Scientist: What is the starting design, and how does it sit on its target? The target is acyl carrier protein from Hymenobacter terrenus: MTSATAFAPRSLQQQVLRIIGQRKSLRVRSLRLNLRLTQLYFDLLDVVDIILELESCFHITIPDDVPFVTLGDFVNYVATHTTPPAKR

The binder is an antibody Fv: VH: EVQLVESGGGLIQPGGSLRLSCSASEFTPGIRIDTWVRQAPGKGLEWVSIIFGGSMINYADSVKGRFSISRDDSRNTLYLQMNSLRAEDTAVYYCARLEIVRRDDGRLGLLYIWGQGTMVTVSS VL: QSALTQPPSASGSPGQSVTISCTGTRSDVGGSNTVSWYQQHPGKAPKLIISEDNYRPSGVPARFSGSKSGNRASLTVSGLQTEDEADYYCSSLDYFEARWVFGTGTKVTVL

Colleague: Every structure and outcome here is computed, not measured. H: and L: mark the heavy and light chains, each numbered sequentially, and target residues have no prefix.

CDR-H3 lies against a target helix, with H:I100 on L44 and V48, H:L108 on L45, V48, D49 and L52, and H:L110 on L44 and L45. H:I31 meets V48 and D64. From the light chain, L:Y95 touches L44, L:E52 touches L45, and L:F96 covers L37, T38 and V47. L:S32 rests on Y41 and hydrogen-bonds to the F42 backbone.

Scientist: After H:I31F/H:F52Q, does the binder attach better?

Colleague: Yes, it is predicted to, and this becomes the running best. In CDR-H1, H:F31 keeps the D64 contact and trades V48 for L44, plausibly a good hydrophobic partner for its ring. H:52, in CDR-H2, makes no stable contact before or after. The swaps come together, so neither gets sole credit.

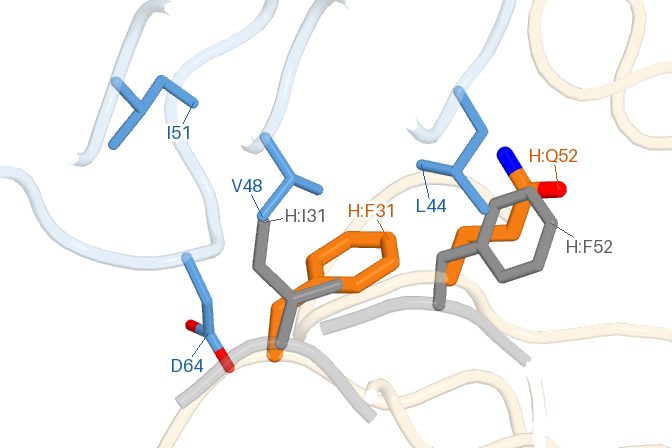
H:I31F/H:F52Q near L44, V48, I51 and D64, with old side chains gray, new ones orange and target residues blue. The close-ups each come from a single predicted structure, whose polar contacts are dashed; the description keeps to bonds found in a majority of the models.

Scientist: How does H:F31D/H:I100F/H:G109I stack up against the running best?

Colleague: Far behind in predicted binding. Beforehand, H:F31 meets L44 and D64, H:I100 meets V48, and H:G109 grazes L45. Afterward, the binder cannot be placed reliably. Aspartate may repel D64, or the larger CDR-H3 residues may crowd the helix.

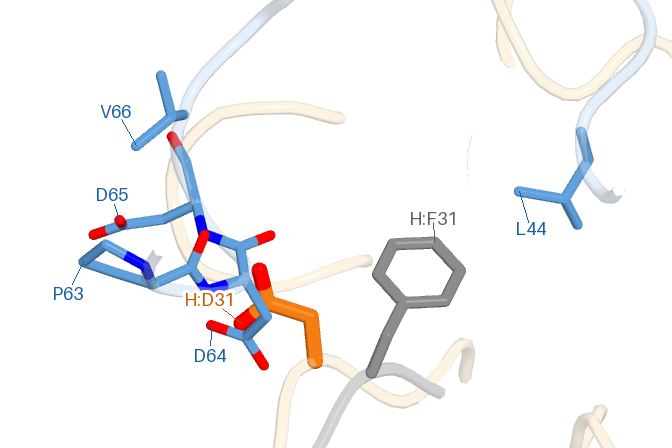
H:F31D laid onto the earlier pose, near L44, D64 and D65.

Scientist: Does L:A98L help or hurt?

Colleague: It helps predicted binding and is carried forward. Neither residue at this CDR-L3 position has a lasting target contact. Elsewhere, H:M56 gains D65 and P67 while H:F31 loses D64, so any benefit is presumably indirect.

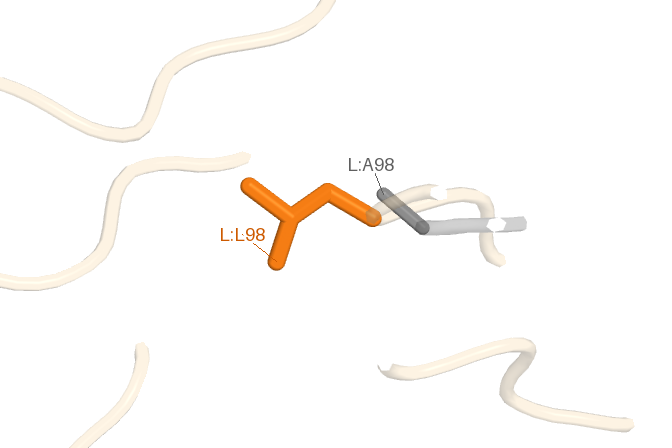
L:A98L, with no target residue close enough to draw.

Scientist: With H:G53S, is binding tightened or loosened?

Colleague: Loosened, by the look of the prediction. This CDR-H2 glycine only brushes D64 and D65. Serine settles against D65 and L:S32 gains Y41, but H:F31 loses V48 and H:M56 loses P67. Even a small side chain here may displace its neighbors.

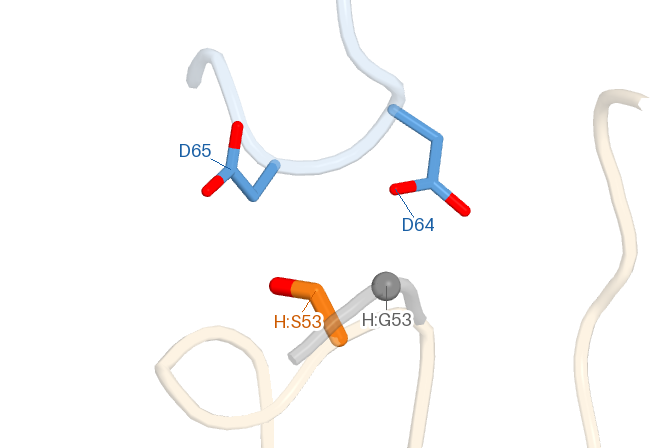
H:G53S beside D64 and D65.

Scientist: Will the target be bound less tightly after H:I100V?

Colleague: No, about equally tightly in the prediction, so the running best stands. Valine keeps isoleucine's contact with V48 and adds L45. A slightly smaller branched hydrophobe seems adequate for this patch.

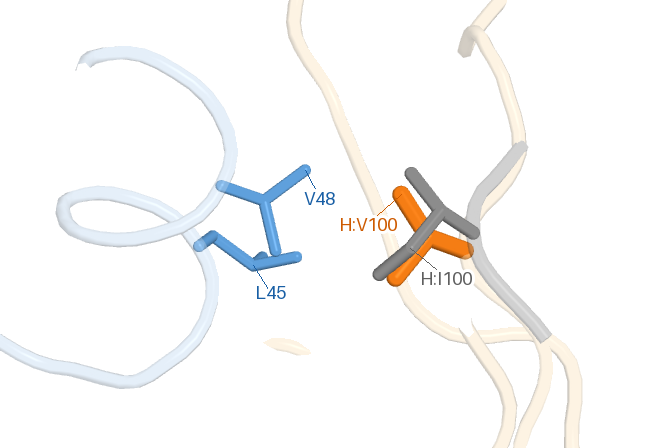
H:I100V beside L45 and V48.

Scientist: Does the binder attach better after H:S55P?

Colleague: No, predicted attachment is about as before, and serine stays. Its hydrogen bond from CDR-H2 to D65 gives way to a glancing proline contact. Either that bond contributes little or proline's rigidity compensates.

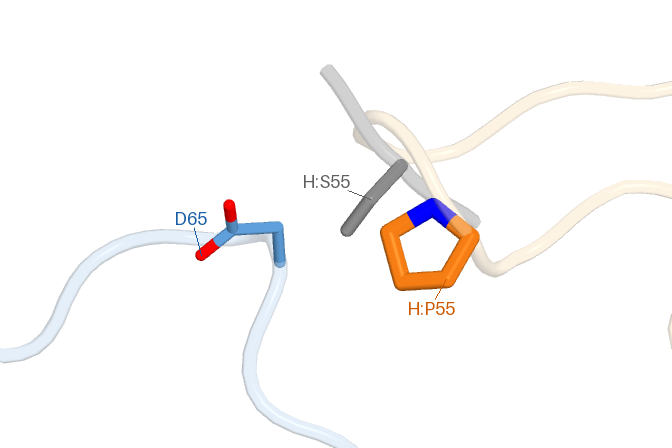
H:S55P beside D65.

Scientist: How does H:M56N/H:I100L compare with the running best?

Colleague: Behind it on computed binding. Methionine reaches from CDR-H2 to both D65 and P67, whereas the shorter, polar asparagine keeps only D65. H:L100 still meets V48, but H:R71 loses its salt bridge to D64 and H:L108 loses D49. Either swap could be responsible.

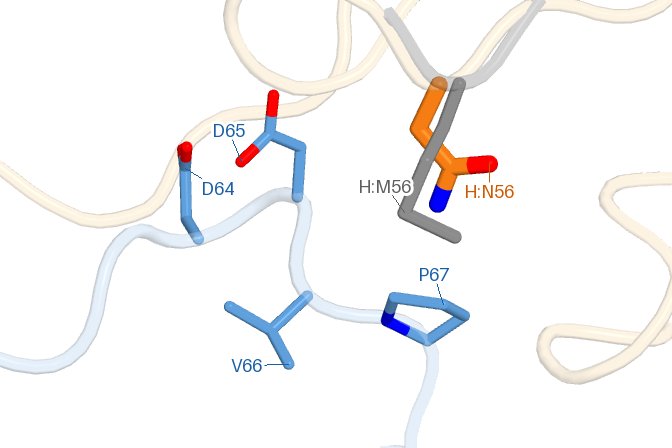
H:M56N near D64, D65, V66 and P67.

Scientist: Does H:I100E/L:T34A help or hurt?

Colleague: It hurts predicted binding badly. H:I100 had V48 as its partner and L:T34, in CDR-L1, had D43, but the variant finds no convincing placement. Burying a charge against hydrophobic residues is a likely cost, though the alanine may contribute.

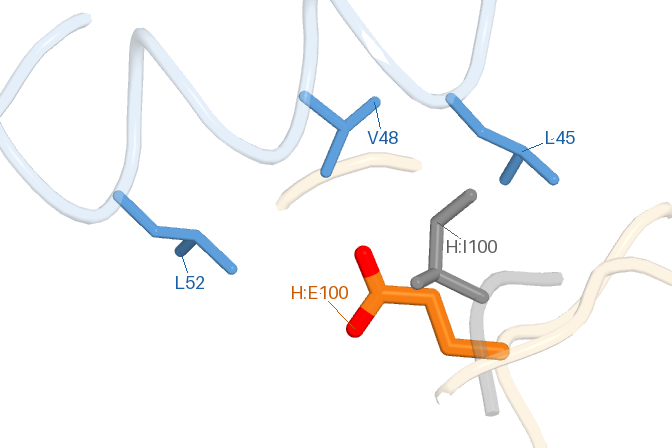
H:I100E laid onto the earlier pose, near L45, V48 and L52.

Scientist: Does H:F31Y/H:G54F tighten or loosen binding?

Colleague: It loosens it, as modelled. Tyrosine keeps the ring's current partners, L44 and V48, and adds D64. H:F54 only skims D65, as glycine did, so its bulk buys no packing. L:F96 also loses V47. The contacts don't single out a cause.

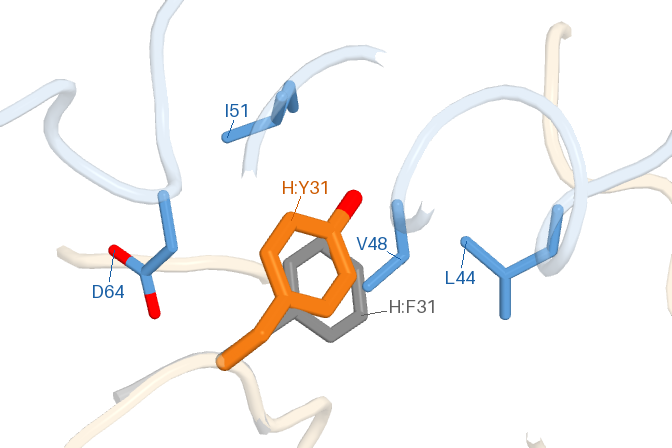
H:F31Y among L44, V48, I51 and D64.

Scientist: Will the target be held less tightly after H:G30N/H:G53R?

Colleague: Yes, that is the prediction. H:30 stays at the fringe of D64. Arginine turns glycine's faint contact into a salt bridge with D64, but H:R71 loses its own, so one bridge merely replaces another. H:F31 leaves L44 for I51 and D64, and H:M56 loses P67. As with serine, a side chain at H:53 may disturb the surrounding packing.

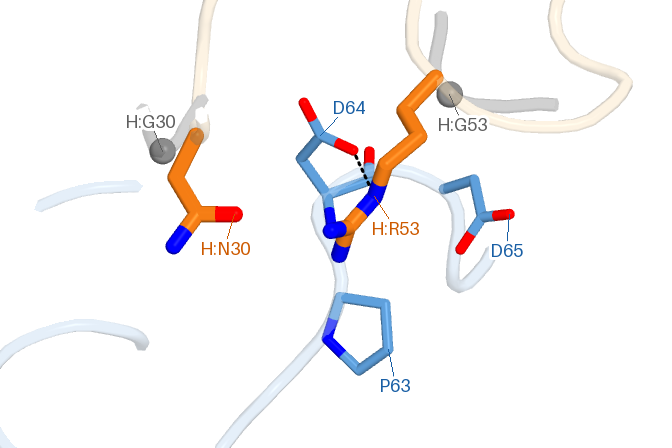
H:G30N/H:G53R near P63, D64 and D65.

Scientist: After H:Q52W/L:S32T, does the binder attach better?

Colleague: No, it is predicted to attach far less well. In the running best, H:Q52 hydrogen-bonds to the D64 backbone and L:S32 to the F42 backbone. Both bonds give way to packing, tryptophan on L44 and threonine on Y41. The binder shifts and L:F96 loses V47. Perhaps the bulky indole pushes the partners out of register.

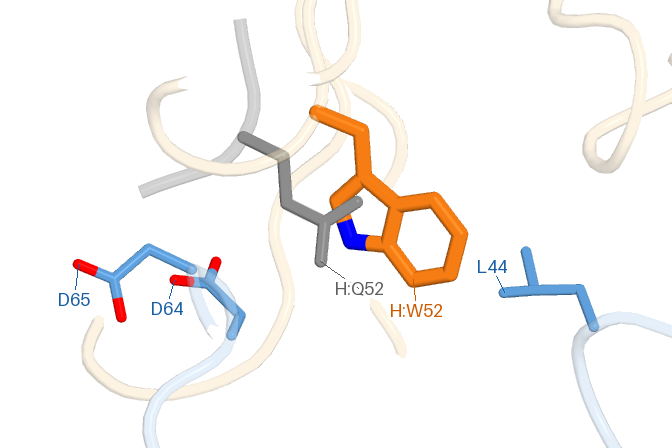
H:Q52W near L44, D64 and D65.

Scientist: Where does H:G30P/H:Q52R/H:G109L stand against the running best?

Colleague: Behind it in modelled binding. The swapped positions change little: H:30 still grazes D64, H:109 still grazes L45, and arginine preserves the bond to the D64 backbone. However, H:F31 moves from L44 to I51, L52 and D64, and the H:R71 salt bridge disappears. The cost may lie in that rearrangement.

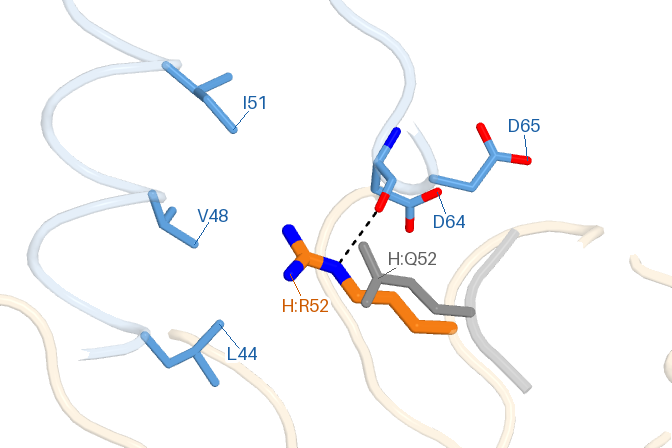
H:Q52R with L44, V48, I51, D64 and D65.

Scientist: Does H:G30S/H:F31S help or hurt?

Colleague: It hurts greatly, according to the prediction. The ring's packing on L44 and V48 vanishes, both serines merely brush D64, and H:R71 loses its bridge. Serine is probably too small and polar to cover that hydrophobic surface, although this round doesn't isolate H:31.

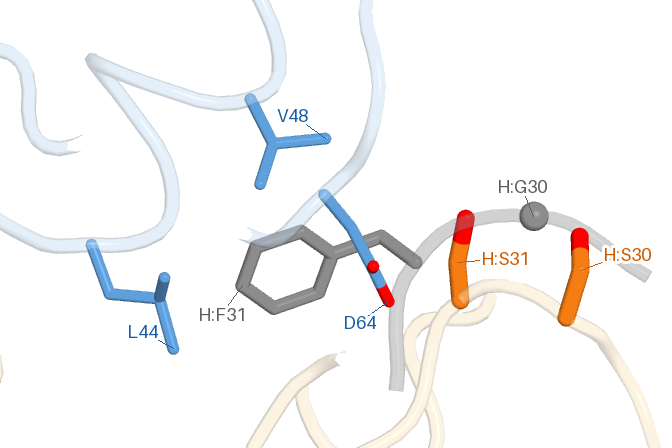
H:G30S/H:F31S near L44, V48 and D64.

Scientist: With L:S32I/L:F96H, is binding tightened or loosened?

Colleague: Seemingly neither, as computed, and the pair is not kept. Isoleucine gives up serine's bond to the F42 backbone and lies against T38, Y41 and D43. Histidine, in CDR-L3, keeps L37 and T38, loses V47 and takes over bonding to that backbone. H:F31 gains D64 and H:L98 gains L44. The gains and losses may cancel.

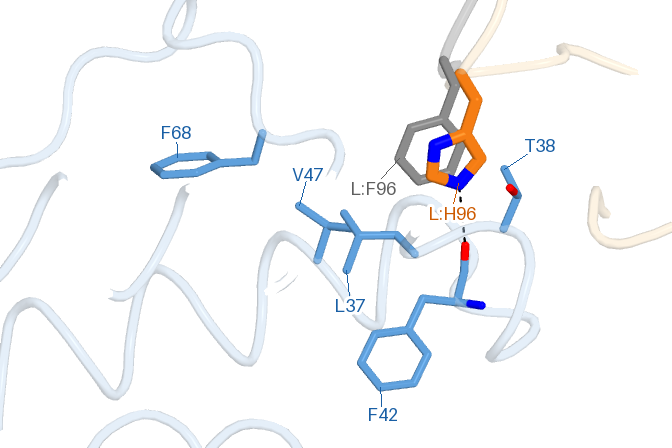
L:F96H among L37, T38, F42, V47 and F68.

Scientist: Will the target be bound less tightly after H:S55T/H:I100V/L:D53V?

Colleague: No, more tightly by prediction, and all three swaps join the running best. Threonine retains a hydroxyl and the hydrogen bond to D65, while H:V100 adds L45 to V48. L:53, in CDR-L2, has no consistent contact either way. Elsewhere, L:R26 gains packing on Y41 and hydrogen bonds to Y41 and the T38 backbone, while L:Y95 loses V47. H:I100V alone was neutral, so the gain probably needs at least one of the other swaps.

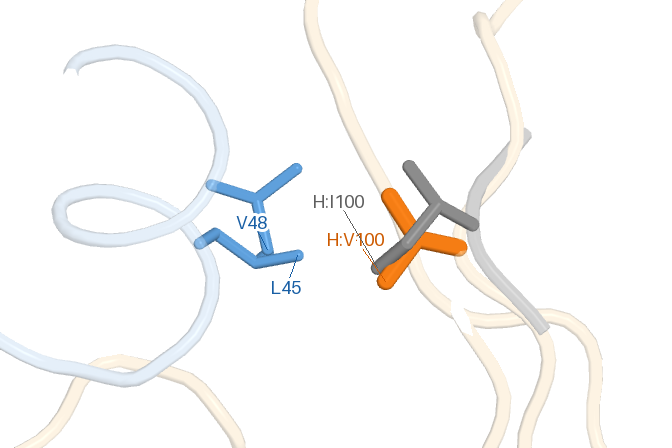
H:I100V with L45 and V48.

Scientist: Does the binder attach better after H:G54K/L:T34L/L:D94I?

Colleague: No, it is expected to attach about as before, so these are not kept. H:54 gains a backbone hydrogen bond to D65, L:34 adds D43 to its L45 contact, and L:94 still has no steady partner. L:F96 gains D43, but L:R26 loses its T38 bond and Y41 packing, and L:N33 loses its backbone bond to D43. It looks like an even trade.

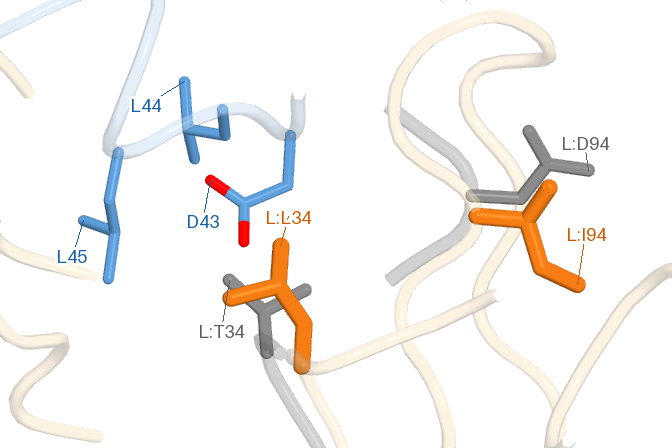
L:T34L/L:D94I near D43, L44 and L45.

Scientist: Which design is best overall?

Colleague: The one carrying H:I31F/H:F52Q/H:S55T/H:I100V/L:D53V/L:A98L. Its predicted binding is far better than the starting design's, with moderate confidence in the interface. Its sequence is: VH: EVQLVESGGGLIQPGGSLRLSCSASEFTPGFRIDTWVRQAPGKGLEWVSIIQGGTMINYADSVKGRFSISRDDSRNTLYLQMNSLRAEDTAVYYCARLEVVRRDDGRLGLLYIWGQGTMVTVSS VL: QSALTQPPSASGSPGQSVTISCTGTRSDVGGSNTVSWYQQHPGKAPKLIISEVNYRPSGVPARFSGSKSGNRASLTVSGLQTEDEADYYCSSLDYFELRWVFGTGTKVTVL

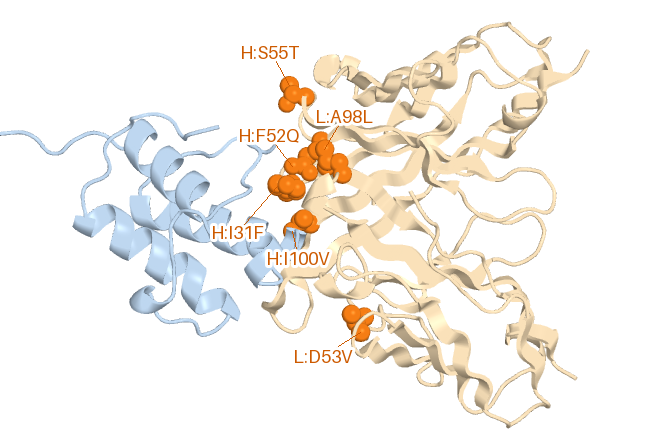
The whole final complex, with the target pale blue, the binder pale orange and side chains that differ from the start as orange spheres.

Scientist: What does this target want from a binder?

Colleague: The predictions favor hydrophobic cover over L44, L45 and V48. That means phenylalanine at H:31, valine or isoleucine at H:100, and leucines at H:108 and H:110, with L:L93 and L:Y95 also on L44. A ring at L:96 covers L37 and T38.

Around that core, they favor hydrogen bonds from H:Q52 to the D64 backbone, L:R26 to T38 and Y41, and the L:N33 backbone to D43. H:T55 bonds to D65, though that position tolerates proline, and methionine at H:56 supplies packing beside it. Positions without direct contact can matter too, as leucine at L:98 suggests.

They disfavor replacing glycine at H:53. On evidence from combined swaps only, they also argue against acidic residues at H:31 or H:100, serine at H:31, tryptophan at H:52, and changes that pull H:F31 away from L44.